# What Does a Response Regulator Ask of a Minibinder?

The target is a response regulator from Phenylobacterium, possibly one domain of it: MGRVLVVEDDHAICAFITDVLEEAGLETVCVQTDRAAYAVLATSPTFRALVLDINLGSGTTGYDVGRFARQAIPDLPVIYMSGETSESSFEAFGVSDSEFLAKPFTRDELLSALRKHEARTLTQTEGP

The starting binder is a minibinder of 93 residues: MSKEEIIAMAKEIRRQKIEIMDSLFGGGDEEAMEAFFSDSEEGKDILAQYNAQQRLNEIFDLDDFTEEELASFLDGMQTFYERLLDFIEEKLQ

Backbone model:
């Protein structure tokens, strides 16, 4: 069983996400920068999902991290978070079969996004 | 271990990985390399991670990382290297 990787520079948001996911039985790893996320993704193939802030504050965007993640771990479920409600940029730049989660979000909204991605992944394996 | 020592160890592991891949696939035969790894899900995962590590070295200077980030990265690289060697050994039996 893989862990959930969380990329978020706000420690309070990391703590919230960690508490929600651990109550649901999911172990988390939280990193605060794009470079840390790249390093972890390149060396740890066992992540179950990636929860990723689009705005990481240091030059590259969460969209760049999401594309790298799918190259390093094919079919990795990706959920993008944004406080700016950038749904059009998500449609333009988000990786295929990913989810968007507007901040602030509830416990149920986070868990629903994770479950929705798992269901979508199963339907892809049944394609022609 | 100092930051400089961690970086030096990470570069040495990278060198060892490249040397082994060159030894097996001589001069960058990408089709042979992909065929060797792509027979199984584990092999596909290993190849994807190997390629991602090469891209990471093109994107970032390790000096930009904190010591804590580098220590975690080094640990991950050592674990990956062992997994790569085990895969190769088992497949070549």
């Amino acid at each position: 069983m893989g862990r959930v990787l969380v990329v978020e520079d706000d420690h309070a948001i990391c703590a919230f996400i960690t508490d929600v996911l651990e109550e649901a039985g999911l172990e988390t790893v939280c990193v605060q920068t794009d470079r840390a996320a790249y390093a972890v993704l390149a060396t740890s193939p066992t992540f179950r999902a990636l929860v990723l802030d689009i705005n990481l504050g240091s030059g590259t965007t969460g969209y760049d991290v999401g594309r790298f993640a799918r190259q390093a771990i094919p079919d990795l479920p990706v959920i993008y978070m944004s406080g700016e409600t950038s749904e059009s940029s998500f449609e333009a730049f988000g990786v295929s079969d990913s989810e968007f989660l507007a901040k602030p979000f509830t416990r149920d909204e986070l868990l629903s996004a994770l479950r929705k991605h798992e269901a979508r992944t199963l339907t892809q394996t049944e394609g022609p | 271990m100092s930051k400089e020592e961690i970086i030096a160890m990470a570069k040495e592991i990278r060198r060892q990985k490249i040397e082994i891949m060159d030894s097996l696939f001589g001069g960058g035969d990408e089709e042979a390399m992909e065929a060797f790894f792509s027979d199984s899900e584990e092999g596909k995962d290993i190849l994807a991670q190997y390629n991602a590590q090469q891209r990471l070295n093109e994107i970032f200077d390790l000096d930009d990382f904190t010591e804590e980030e580098l220590a975690s990265f080094l640990d991950g690289m050592q674990t990956f290297y062992e997994r790569l060697l085990d895969f190769i050994e088992e497949k070549l039996q």

Response regulators are bacterial signalling proteins, typically switched by phosphorylation of an aspartate. Where does the binder sit on this one? On the target, the site runs along the helical stretch R35 to T43, continues into the loop residues S44, P45 and T46, and takes in F68, Q71 and A72 on a neighbouring helix, with T33 and I73 at its margins. On the binder, helix 3, helix 4 and the loop between them face this surface. Helix 3 supplies A48, Q49, A52, Q53, R55 and L56; the loop supplies F60, D64 and F65; helix 4 supplies E69, F73 and R83.

Every structure and every outcome here is computed, not measured, so any effect on binding is a prediction. Each mutant is compared with the template, the best design so far.

## 1. F60Y + F65L

What if two loop phenylalanines change together, F60 to tyrosine and F65 to leucine? The predicted effect is strongly negative, and the template stays. In the template, F60 lies against the target's R35 and Y38, and F65 against R35. The mutant has no placement reliable enough to show what replaces those contacts. One replacement adds a polar hydroxyl and the other removes an aromatic ring; either could be the cause, and the pair cannot say which.

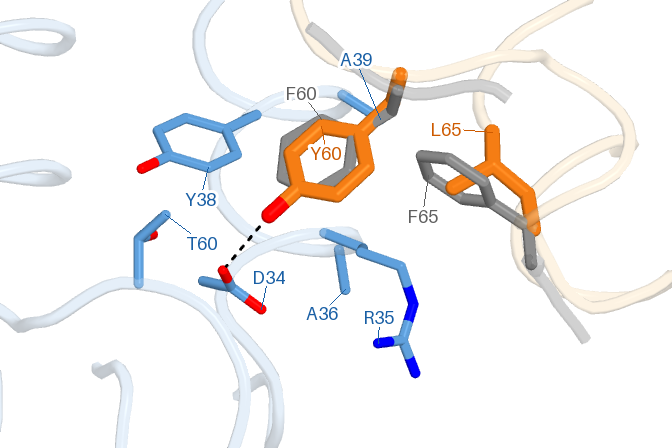
F60Y + F65L, with the old side chains gray, the new ones orange and the target's residues blue, among them R35, Y38 and A39. The close-ups each come from a single predicted structure, whose polar contacts are dashed; the text follows the consensus of the predictions, so the two can differ.

## 2. Q49H + F73I

What if Q49 on helix 3 becomes histidine while F73 on helix 4 becomes isoleucine? This mutant is a far poorer predicted binder, so the template is kept. Q49 hydrogen-bonds through its side chain to the backbone of the target's L41 and touches P45; F73 rests on A39 and T43. The model gives no dependable pose for the mutant. Losing the aromatic ring at 73 may hurt, but so may the change at 49, and the two are not separated.

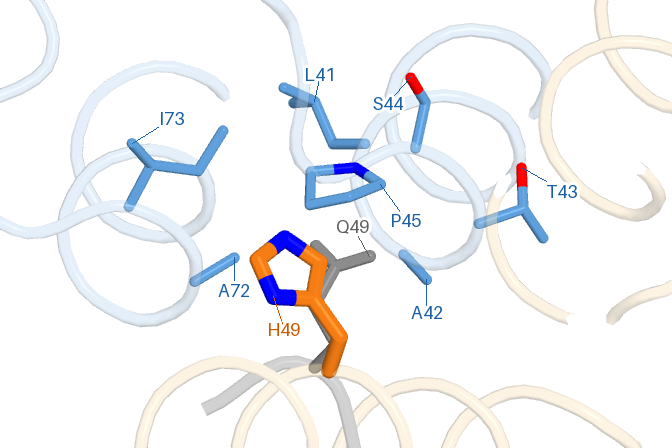
Q49H, drawn with the target's L41, A42, T43, S44, P45, A72 and I73.

## 3. Q53L + E69D

Can Q53 on helix 3 give way to leucine, and E69 on helix 4 to aspartate? Together they are predicted to be very harmful, and the template does not move. Q53 bonds to the backbone of the target's A42 and leans on A42 and T43. E69 bonds to T33, forms a salt bridge with R35 and touches A36. Leucine cannot hydrogen-bond through its side chain, and aspartate keeps the charge on a shorter arm. Either may matter, but with no trustworthy complex the blame stays shared.

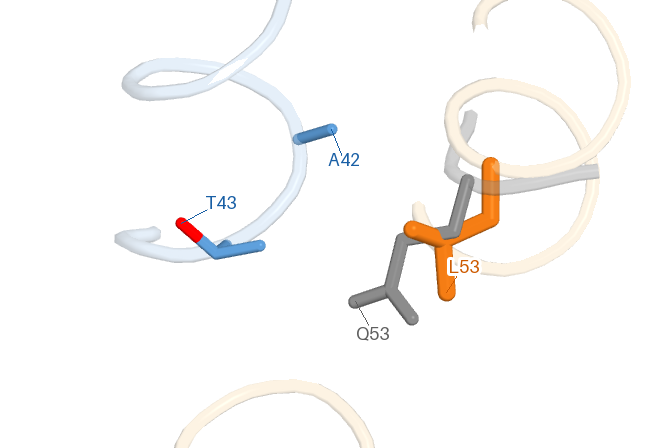
Q53L, drawn with the target's A42 and T43.

## 4. Q49I

And Q49 replaced by isoleucine, with nothing else changed? Computed binding goes down sharply, and the template survives again. Here the replacement stands alone, so the result belongs to it. Glutamine's bond to the backbone of the target's L41 is beyond isoleucine's purely nonpolar side chain, which is a plausible reason in this template. The predicted pose is too uncertain to show what isoleucine touches instead.

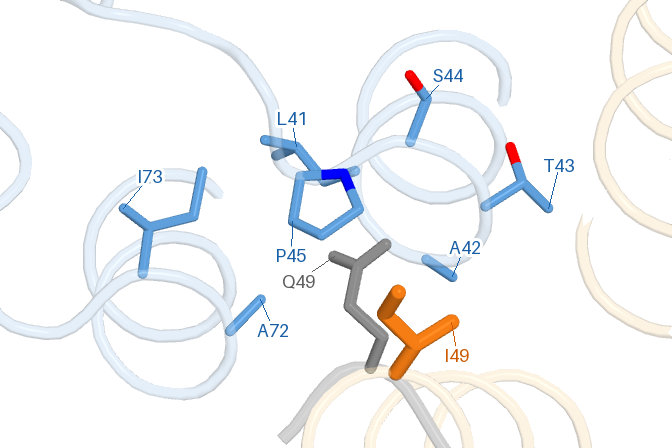
Q49I, drawn with the target's L41, A42, T43, S44, P45, A72 and I73.

## 5. R55K + F65D

What of R55 on helix 3 as lysine, joined by F65 in the loop as aspartate? The pair is expected to reduce affinity greatly, and the template holds. R55 bonds to the target's Q71, while F65 packs against R35. Lysine keeps the positive charge; aspartate gives up the ring altogether. That makes the loss of the ring a reasonable suspect, though only a suspect, because no convincing pose emerges and the replacements are never split.

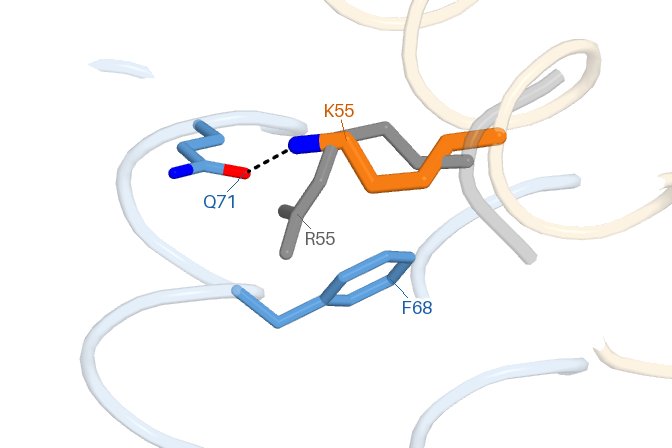
R55K, drawn with the target's F68 and Q71.

## 6. A48R

What does a long, charged arginine do in place of the small A48 on helix 3? The mutant is a better predicted binder, and it becomes the new template. Yet its contacts hardly announce why. Both alanine and arginine touch the target's P74. Elsewhere, the binder's Q49 gains contact with A42, while A52 loses A72. Arginine offers more surface and a charge, but these contacts alone do not explain the gain.

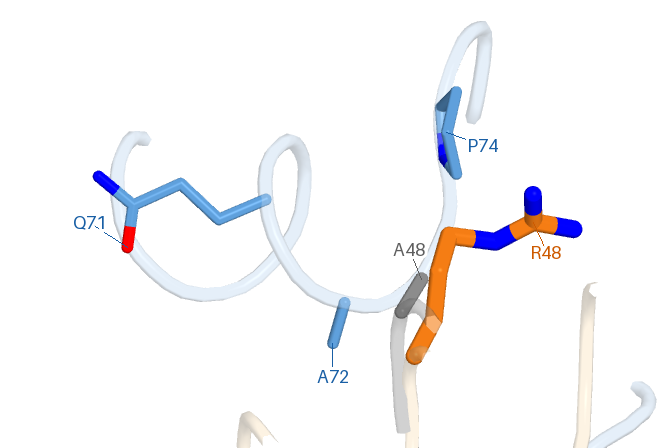
A48R, drawn with the target's Q71, A72 and P74.

## 7. Q49I

Does isoleucine at 49 fare differently now that R48 is beside it? It is still predicted to be harmful, though this time the pose is readable; the template remains. Q49 now bonds to the backbone of the target's L41, T43 and S44 and packs on A42. I49 keeps only a contact with P45, and the binder's Q53 loses T43. The likely cost is polar: a nonpolar side chain leaves those backbone groups without their partner.

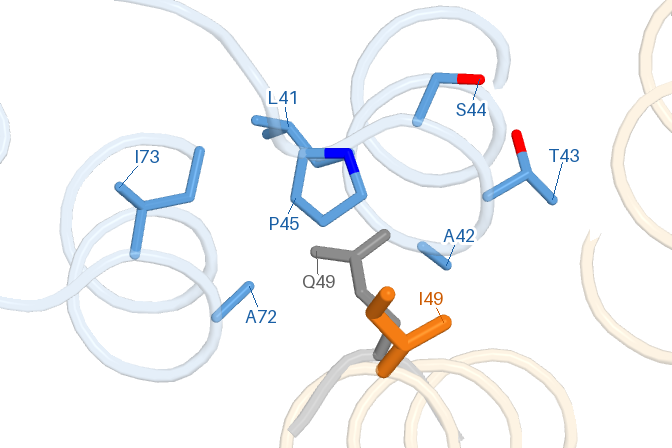
Q49I in the template carrying R48, drawn with the target's L41, A42, T43, S44, P45, A72 and I73.

## 8. S72I + F73L

What if neighbours on helix 4 change together, S72 to isoleucine and F73 to leucine? The predicted effect is positive, and this mutant is the next template. S72 has no steady contact with the target; I72 lightly grazes A36, A39 and V40. F73 touches A39 and T43, and L73 keeps A39 only. The binder's I59 gains F68, while D64 loses its backbone bond to R35 and E69 loses its contact with A36. Extra nonpolar surface facing small nonpolar residues may help, but the pair shares the credit.

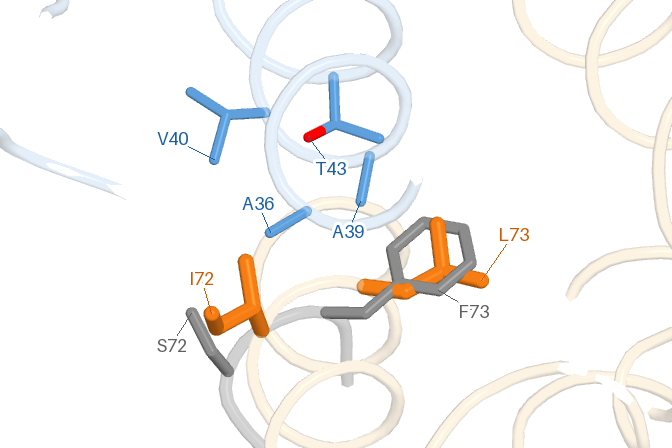
S72I + F73L, drawn with the target's A36, A39, V40 and T43.

## 9. R55M + F80H

Can R55 become methionine while F80 on helix 4 becomes histidine? Computed binding barely shifts: the pair looks harmless, and the template is retained. R55 bonds to and packs on the target's Q71. M55 gives up the bond but spreads over F68, Q71 and A72, so nonpolar contact may repay the polar loss. F80 only brushes T43, and H80 has no lasting contact. Around them, R48 exchanges P74 for I73, Q49 gains S44, A52 gains A72, and F60 loses R35.

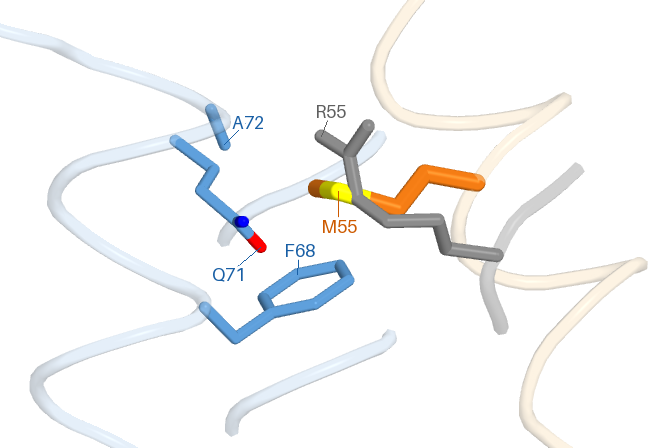
R55M, drawn with the target's F68, Q71 and A72.

## 10. Q49I + F65W

What if isoleucine at 49 comes with a larger aromatic, tryptophan, at 65? This mutant is a poorer predicted binder, and the template stays put. Q49 bonds to the backbone of the target's L41, T43, S44 and A72; I49 packs on T43 and P45 instead. W65 keeps R35 and adds A39, and D64 regains its backbone bond to R35. Against that, Q53 loses T43, I59 loses F68 and F60 loses R35. The missing polar bonds at 49 may outweigh the wider ring, though the two changes arrive together.

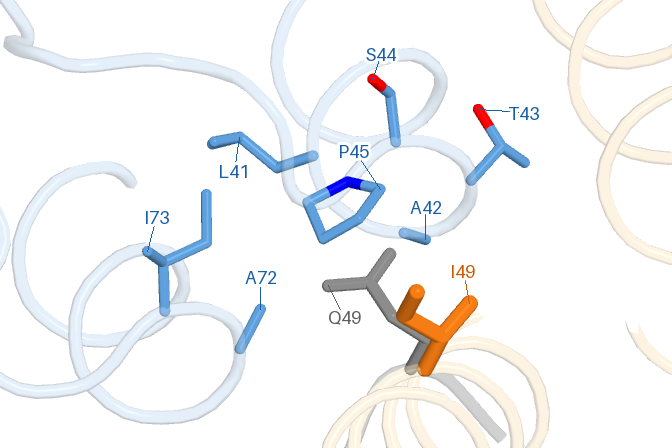
Q49I, from the mutant that also carries F65W, drawn with the target's L41, A42, T43, S44, P45, A72 and I73.

## 11. Q49I + I59Q

And isoleucine at 49 together with glutamine for I59, also on helix 3? The pair is predicted to be helpful, and it becomes the template. I49 again gives up the backbone bonds of Q49, packing on the target's T43 and S44. I59 had packed on F68; Q59 just skims F68 and Q71. The notable gains lie nearby: R48 now bonds to the backbone of S44 and to T46, and D45 also bonds to T46. R48 loses P74, Q53 loses T43, and R55 loses its bond to Q71. New polar contacts may offset those lost at 49, but I59Q is never tested alone, so its share is unknown.

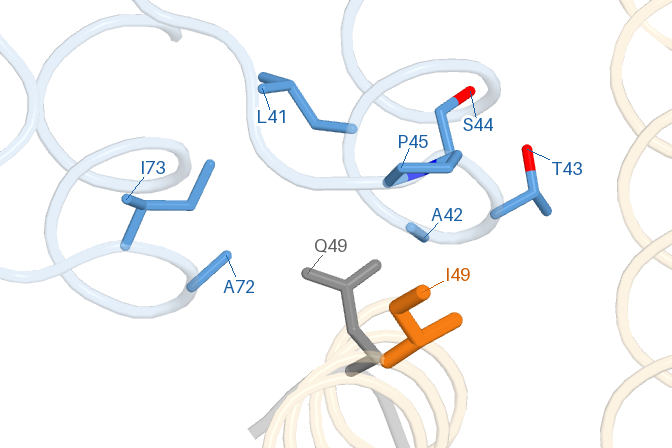
Q49I, from the mutant that also carries I59Q, drawn with the target's L41, A42, T43, S44, P45, A72 and I73.

## 12. R48N

How much does this template lean on R48, if asparagine takes its place? Heavily, it seems: the replacement is expected to reduce affinity by a wide margin, and the template is unchanged. R48 bonds to the backbone of the target's S44 and to T46, and packs on T46, A72 and I73. N48 has only a faint contact with A72. I49 gains P45 and I72 gains A39, without rescuing the prediction. Asparagine is shorter and uncharged, which fits the loss.

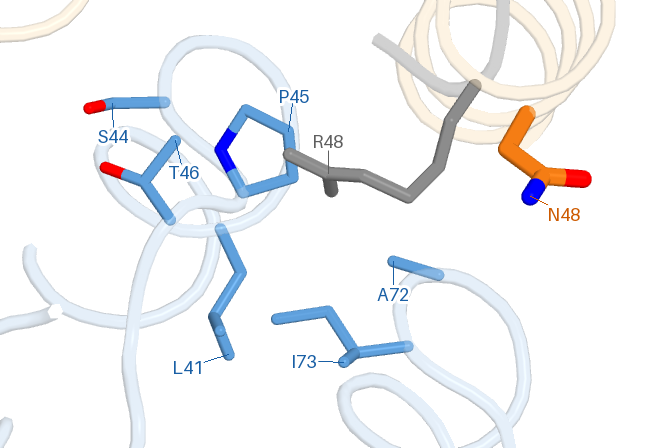
R48N, drawn with the target's L41, S44, P45, T46, A72 and I73.

## 13. R48K + F65M

Would lysine, which keeps the positive charge, serve at 48 if F65 also becomes methionine? Computed binding goes down, and by a lot; the template is not replaced. At stake are R48's bonds to S44 and T46 and F65's packing on the target's R35. Charge alone may not be enough at 48, or the lost ring at 65 may be to blame. With no settled pose and two replacements, the question stays open.

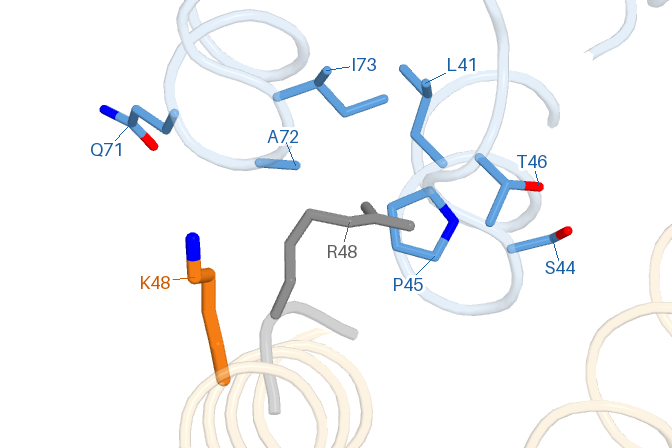
R48K, drawn with the target's L41, S44, P45, T46, Q71, A72 and I73.

## 14. L56R + R83F

What if L56 on helix 3 turns into arginine, and R83 on helix 4 into phenylalanine? The predicted effect is severely negative, and the template carries on. L56 packs on the target's Y38, A42 and F68, whereas R83 scarcely meets P45. Putting a charge where a nonpolar side chain faces largely nonpolar neighbours is the likelier fault, but the pair is not separated and the model is unsure where the mutant sits.

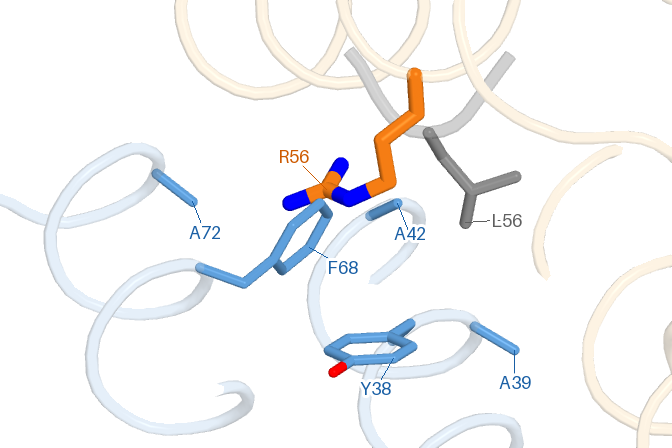
L56R, laid onto the earlier design's pose and drawn with the target's Y38, A39, A42, F68 and A72.

## 15. R55Y

Can tyrosine stand in for R55? It is predicted to be neutral, so the template keeps its place. R55 bonds to the backbone of the target's Q71 and packs on that residue; Y55 drops the bond and packs on F68 and Q71. D45 gains a bond to the backbone of T46 and A52 gains A72, but the binder's E69 now sits near D34, a like charge. Aromatic contact with F68 may balance the lost bond.

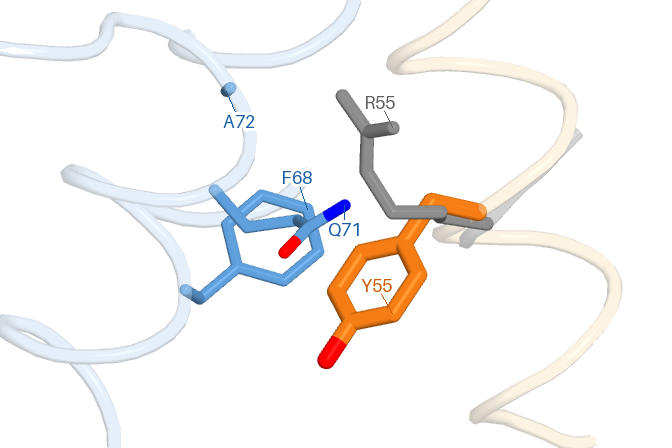
R55Y, drawn with the target's F68, Q71 and A72.

## 16. Q53Y

Finally, what of tyrosine for Q53? Predicted affinity is about level with the template, which is therefore kept. Q53 bonds to the backbone of the target's A42 and packs on it; Y53 retains the packing without the bond. The larger aromatic side chain may compensate, though the single remaining contact does not prove it.

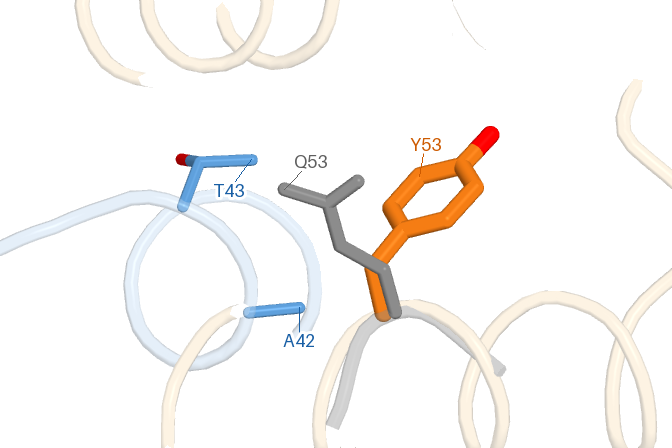
Q53Y, drawn with the target's A42 and T43.

## The design that remains

The overall best is the mutant from question 11, carrying A48R + Q49I + I59Q + S72I + F73L, and it is a far better predicted binder than the start: MSKEEIIAMAKEIRRQKIEIMDSLFGGGDEEAMEAFFSDSEEGKDILRIYNAQQRLNEQFDLDDFTEEELAILLDGMQTFYERLLDFIEEKLQ

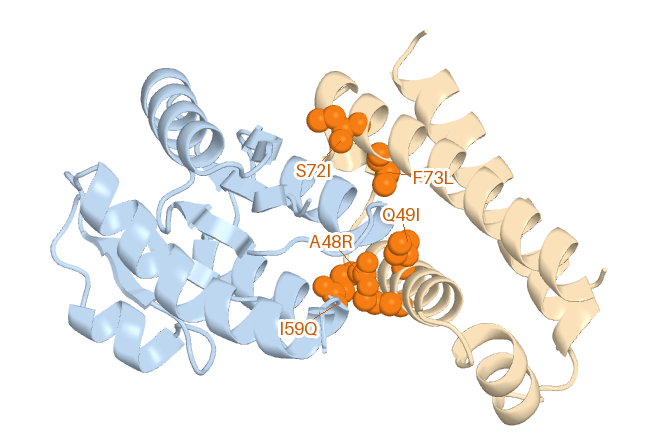
The whole final complex, target pale blue and binder pale orange, with the side chains that differ from the start as orange spheres.

## What does this target want from a binder?

At the target's loop, the predictions favor a long, positively charged arginine at binder position 48, reaching S44 and T46. Asparagine fails there in the final template; lysine is doubtful, having been tried only alongside F65M. Position 49 depends on its surroundings: glutamine suits the earlier templates, while isoleucine is favored only in company with I59Q.

Over the target's Y38, A42 and F68, a nonpolar L56 looks right, and a charge there is best avoided, though that warning comes from a paired test. Position 55 is tolerant: arginine, methionine and tyrosine all appear workable beside F68 and Q71. At 53, glutamine or tyrosine will do; leucine was seen only in a failing pair.

Around the target's R35, the predictions favor keeping E69 for its salt bridge and F65 for its ring. Every mutant altering F65 does worse, but always with a second replacement, so the case is suggestive, not settled. F60 and its neighbour Y38 carry the same caution. On helix 4, the I72 and L73 pair suits the small nonpolar residues A36, A39 and V40.

The broad lesson is to match nonpolar side chains to the helical patch and polar reach to the loop, and to judge each replacement in its template, since the same isoleucine can be predicted to harm or to help.